# Designing a minibinder for a Klebsiella extensin family protein

Target, an extensin family protein from Klebsiella (possibly a single domain): MADSGGECPLQNVVRVRDFGAVKLSSSFLASCPLALSSALYLQQQAKPLTRRMLGQELRQVDHFGSYACRNIYHRQNARRSEHATAEALDISGFRLADGRRISVLKGWPDAQYHPWLQALLTGGCGYYGNALGPDYNAAHANHFHLGMRGQGFCF

Starting binder: MFYLKFNIGGIEINVESKDKKTAIELFREVAKYFPEFEGIDSDEEIIKAILEINGEFTEEEEEEEQ

Computed backbone of the complex, before any changes:
């Protein structure tokens, strides 16, 4: 079957442990393009936006991971899923240097944090092939999908 | 297990990989954004470049332990 050893095998990935001073809720598997785009995005967009808009250093990115074997749930297109090839990261929230934790789920409708979260999502457009957030559909109410496939569309 | 850590131009990443060539390829992609690395292509050149910017590229054996 497609899943030797009971999982979807991956090749040409690294496990990202952190992005220096920006930590992760857990390590994640990433293709080289995903790892590179995420490092660039954090350095050039997420960290500066967090300083500018909230006066804070971004300390941690919380996420639901990048890699998922989805053969059971999406049989016809499981091998094309960006998560099945570690080509997308689902960011669920952020932690700031002052200790605040802002999730996408609660922060997106919050008038204080919505402009910042919108800027973070929009800022992904130049680094990822697609950047999808809560306004795209209900399935994204609690995370940003940052995927490598596509031509830089955001919603 | 191979460990790669670097900071170049404020782009910081710390990764591990079971495959040496994949770790090298990650740095090769980053290096494309920096003119001082123009023209380096071989794995040996990439590893040397990582070390010249005070990055880390190491191999550690993983023992089976429970």

All structures and binding changes here are computed, with each outcome judged by a predicted score rather than by experiment.

## The second strand and the tail

E12R is predicted to be harmful. On the binder's second strand, E12 lies against target G20. Arginine keeps that contact but brings a positive charge close to target K47, so repulsion is a likely cause. The starting design remains the running best.

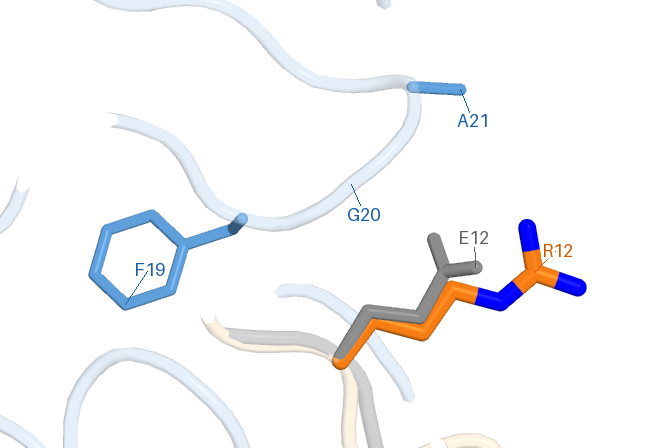
E12R beside target F19, G20 and A21, with the old side chain gray, the new one orange and target residues blue. In every panel, a dashed line is a polar contact in that particular model; the text goes by what most predictions agree on, which may be fewer bonds.

E64D leaves the score about level. Neither glutamate nor the shorter aspartate makes lasting contact with the target from this spot in the binder's acidic tail. The replacement is not kept.

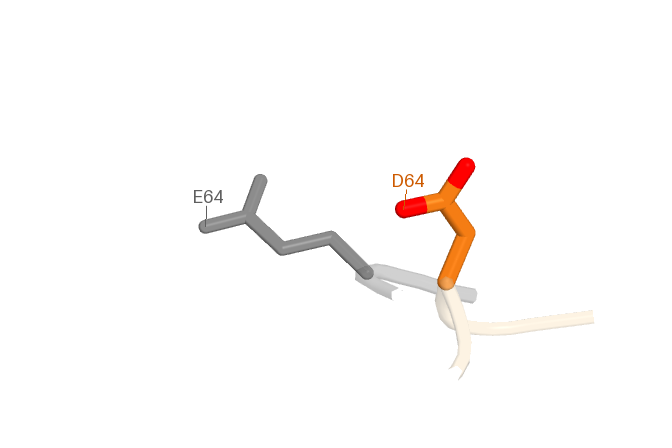
E64D, with no target residue near enough to draw.

S17L is far inferior by the score and is dropped. Binder S17, on the second strand, only grazes target V13 and V14. Leucine presses against V14, and the binder's helix gains contacts with target C32, P33 and L36. However, binder N14 loses its packing with target R17, and binder T22 with target V13. The larger side chain may be pushing the binder out of its seat.

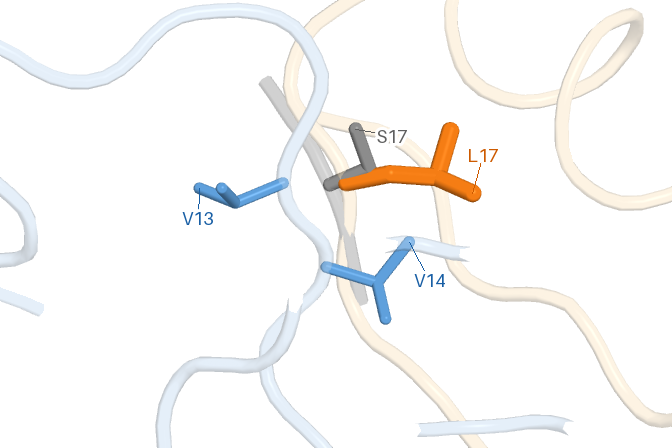
S17L next to target V13 and V14.

## The helix and the edges of the interface

E29R is predicted to be helpful. From the binder's first helix, E29 scarcely reaches target L36, whereas arginine lies against target C32 and P33. Its long carbon chain plausibly covers these nonpolar residues while leaving the charge exposed to water. Although binder V30 loses its contact with target L36, this variant becomes the running best.

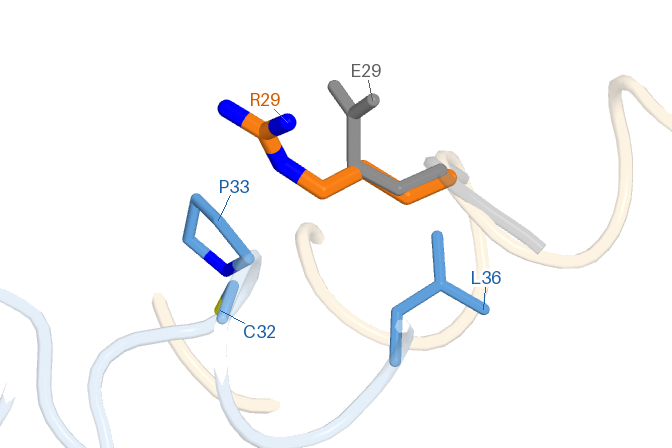
E29R with target C32, P33 and L36.

E12D is predicted to be harmless, but brings no gain and is not kept. In the running best, E12 touches target G20 and hydrogen bonds to the backbone of target A21. Aspartate gives up that bond and rests against target F19 and G20, while binder I13 picks up target V16. The hydrogen bond appears dispensable.

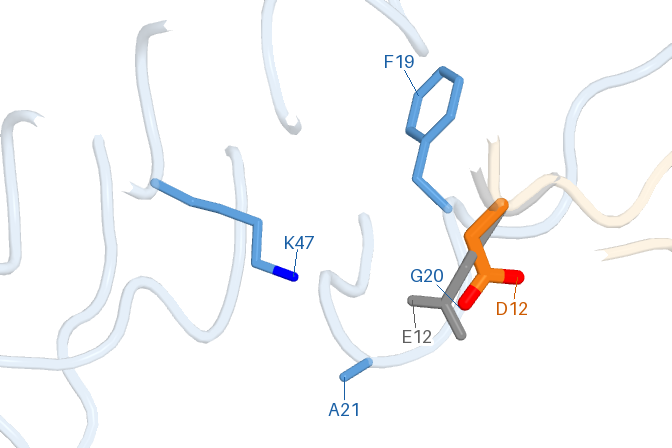
E12D among target F19, G20, A21 and K47.

With Y3F, the score hardly moves. Either ring, on the binder's first strand, only brushes target R17, so the tyrosine hydroxyl seems to contribute little. Y3 stays.

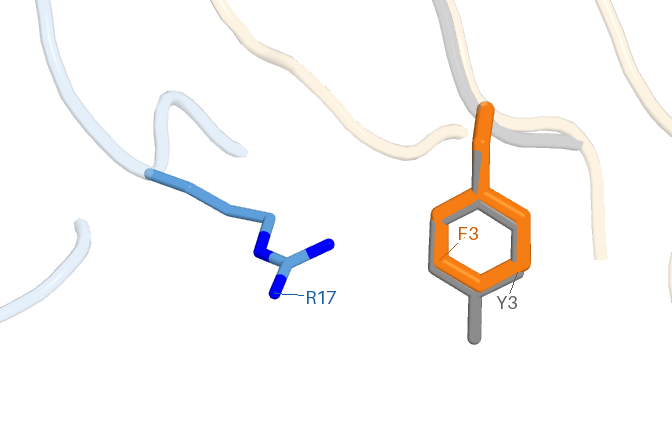
Y3F near target R17.

Y33Q comes out neutral by the score. The ring of binder Y33 rests on target L40, while glutamine makes only glancing contact with L36 and L40. Elsewhere, binder I11 reaches target Q43, binder I13 shifts from target A35 to A39, and binder L26 picks up A35. These adjustments may offset the loss of the ring. The running best keeps Y33.

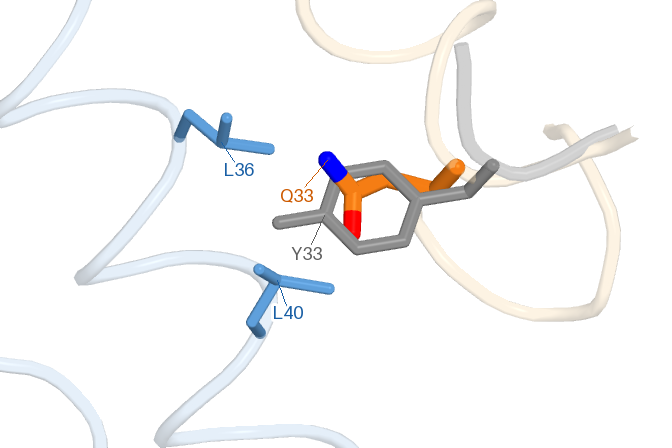
Y33Q facing target L36 and L40.

G9L makes no appreciable predicted difference. This binder loop position skims target Q43 with either residue, so leucine finds almost nothing to bury itself against. Binder I13 gains a contact with target V16, but the replacement is not carried forward.

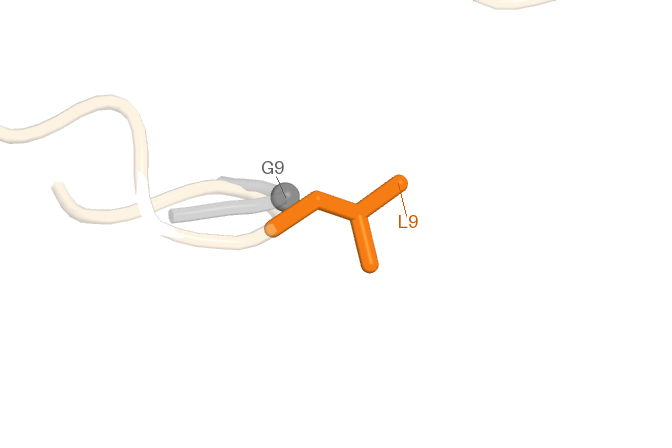
G9L, with no target residue close enough to be shown.

## The helix opposite target C32

L26E is predicted to be very harmful. Binder L26 sits in the first helix against target C32. Glutamate still reaches C32, but binder E25 loses its contact there and binder Y33 comes away from target L40. New contacts, from binder Y3 to target R17 and binder V30 to target L36, do not compensate. A carboxylate is probably costly in such nonpolar surroundings, and L26 stays.

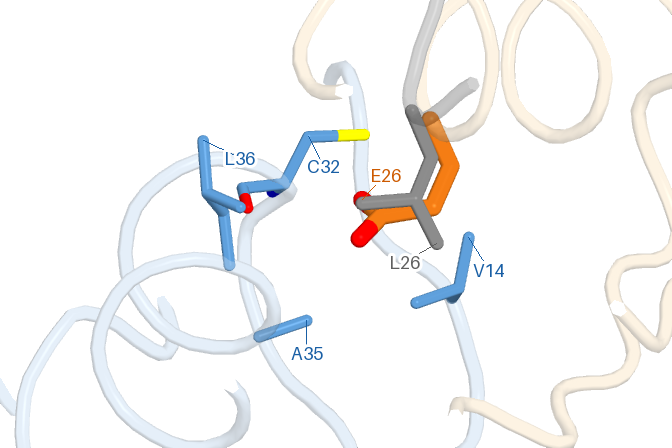
L26E amid target V14, C32, A35 and L36.

L26K is also far inferior by the score and is discarded. Where leucine met target C32, lysine yields no reliable model of the complex, so its contacts cannot be read. Charge of either sign seems unwelcome here.

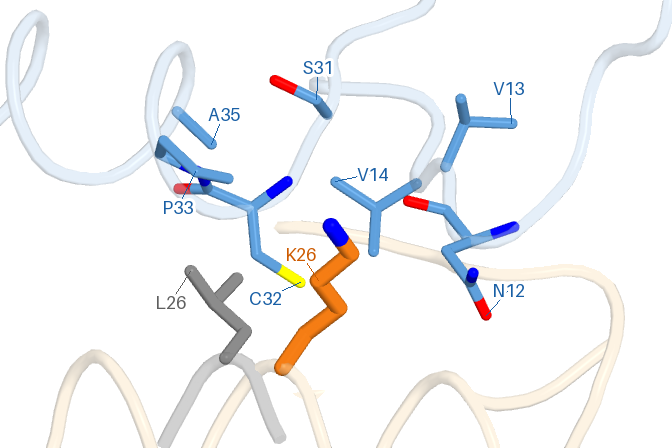
L26K laid onto the earlier design's pose, with target N12, V13, V14, S31, C32, P33 and A35.

For L26A, the predicted harm is again large. Alanine hardly reaches target C32, and binder Y33 once more leaves target L40, though binder Y3, I11 and V30 gain contacts with target R17, A39 and L36, respectively. Since alanine is uncharged, the three replacements together suggest that the site needs nonpolar bulk. The running best retains leucine.

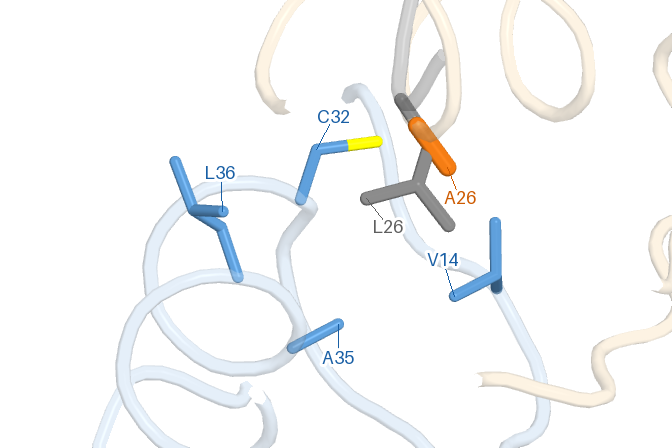
L26A with target V14, C32, A35 and L36.

## Along the second strand and its adjoining loop

V15Q is inferior by the score. Binder V15 nestles against V14, R15 and V16 of the target's strand, and glutamine holds on to V14 alone. Binder L26 gains target A35 and L36, binder I13 trades target A35 for V16, and binder Y33 loses target L40. Valine is compact, nonpolar and favors strands, which probably suits this site better than a flexible amide. It stays.

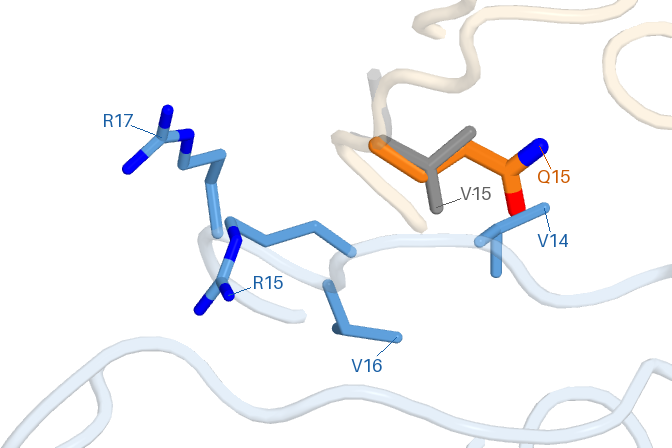
V15Q against target V14, R15, V16 and R17.

N14K is predicted to be harmless. Binder N14 forms backbone hydrogen bonds with target R17 and D18, lies against both, and adds a side-chain hydrogen bond to D18. Lysine loses only that last bond, while binder I13 gains target V16. The backbone pairing seems to matter more than the side chain. With no advantage, lysine is not adopted.

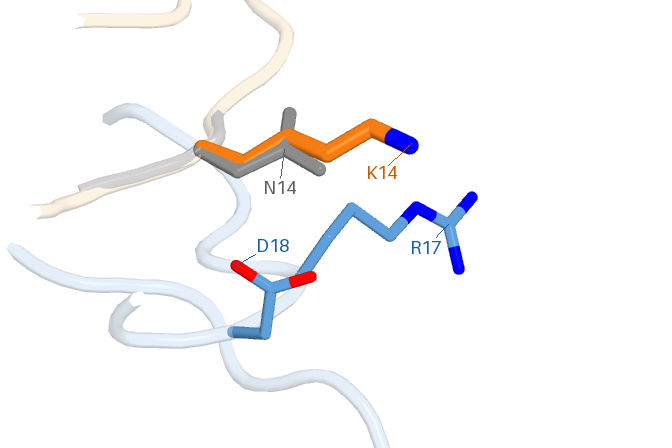
N14K alongside target R17 and D18.

E12F scores about the same as the running best and is set aside. Phenylalanine gives up glutamate's hydrogen bond to target A21 and lies on target F19 and G20. Binder I13 moves from target A35 to A39, and binder Y33 loses target L40. As both aspartate and phenylalanine are tolerated, arginine's penalty probably came from its positive charge rather than from removing the acid.

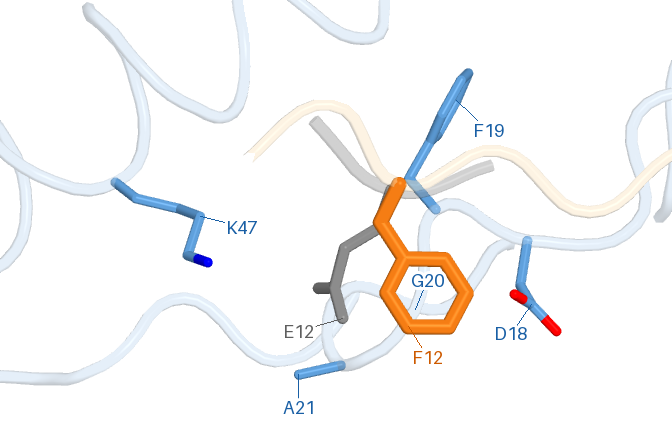
E12F with target D18, F19, G20, A21 and K47.

The predicted effect of I11M is negligible. Binder I11 touches target L40, whereas methionine spreads across L36, A39, L40 and Q43 on the target's helix. The contacts do not explain why this wider reach earns nothing. Isoleucine remains.

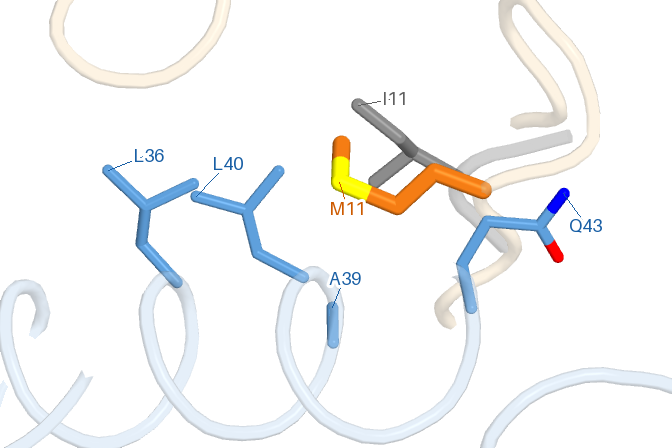
I11M facing target L36, A39, L40 and Q43.

K18Y is likewise neutral by the score. In the loop after the binder's second strand, lysine just grazes the target's first residue, M1, and tyrosine settles against it. Chain ends are often mobile, so this contact may be worth little. The replacement is left out.

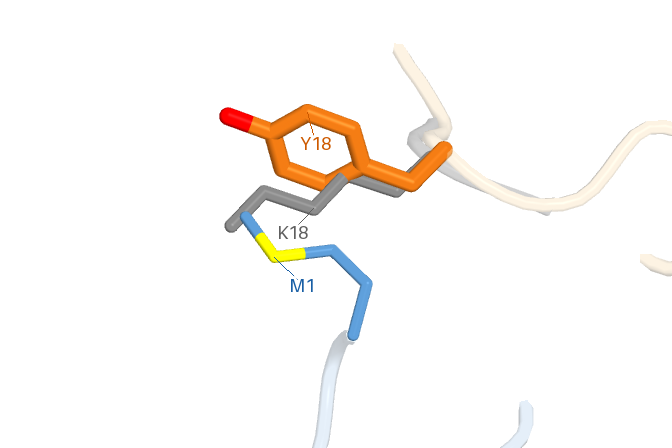
K18Y beside target M1.

I13L is superior by the score. Binder I13 contacts target F19 and A35, where the target's strand meets its helix. Leucine keeps both and adds target A39, although binder V15 loses its packing with target R15. Leucine branches one carbon farther from the backbone, which may let it fill this nonpolar hollow better. The variant becomes the running best.

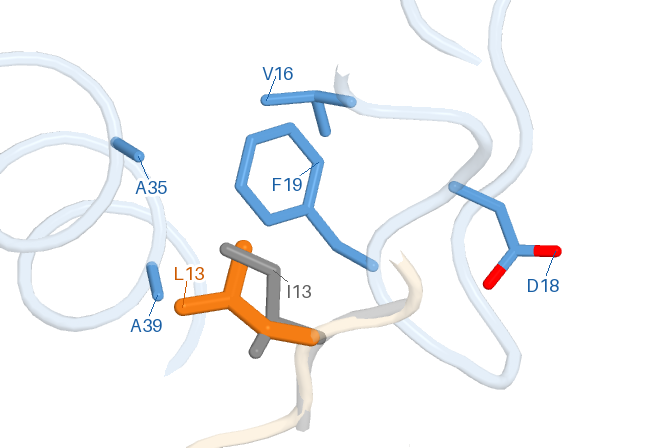
I13L among target V16, D18, F19, A35 and A39.

I11F is predicted to be harmful. Phenylalanine extends isoleucine's contact with target L40 to L36 and A39, and binder Y33 also gains L36, but binder N14 loses its packing with target R17. Flexible methionine was tolerated here, though before I13L, so the rigid ring may be disturbing the neighboring strand contacts. I11 is retained.

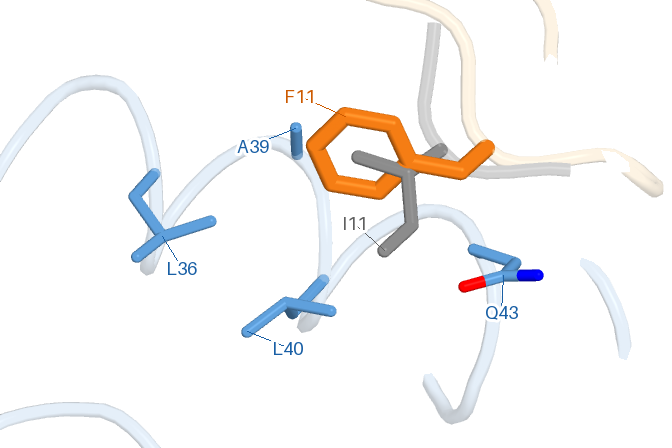
I11F against target L36, A39, L40 and Q43.

## What the target wants from a binder

The best design overall is E29R+I13L, which is superior to the start by the score and has a confidently predicted interface.

Final binder: MFYLKFNIGGIELNVESKDKKTAIELFRRVAKYFPEFEGIDSDEEIIKAILEINGEFTEEEEEEEQ

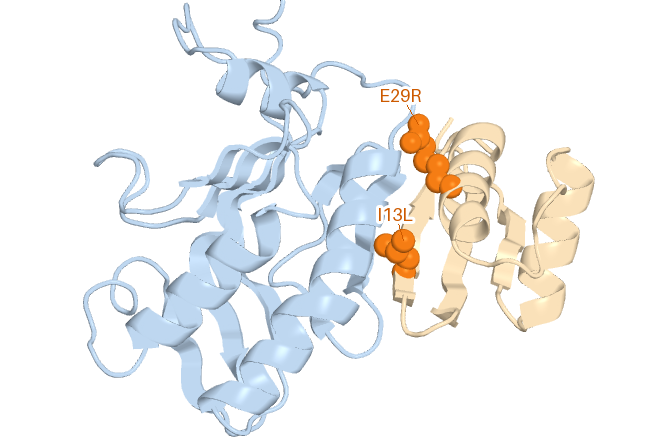
The final complex, with the target pale blue, the binder pale orange and the side chains that differ from the start as orange spheres.

The predictions favor a binder that pairs a strand with the target's strand and covers the adjacent nonpolar helix surface. Binder N14 and E16 supply the backbone hydrogen bonds, to target R17 and D18 and to target R15, respectively. E16 also forms a salt bridge with R17, although it was never varied.

Medium-sized nonpolar side chains are favored at the center: leucine at binder position 13 for target F19, A35 and A39, valine at 15 for target V14 and V16, and leucine at 26 for target V14 and C32. Arginine at binder position 29 is preferred to glutamate for covering target C32 and P33. Isoleucine or methionine serves at binder position 11, against target L40. Binder positions 3, 9, 14, 18, 33 and 64 each tolerate the one replacement tried.

The predictions argue against charge or a very small side chain at binder position 26, leucine in place of the small serine at 17, glutamine at 15, phenylalanine at 11, and a positive charge at 12 near target K47. Extra contacts alone do not ensure better predicted binding, especially when they come at the expense of packing along the paired strands.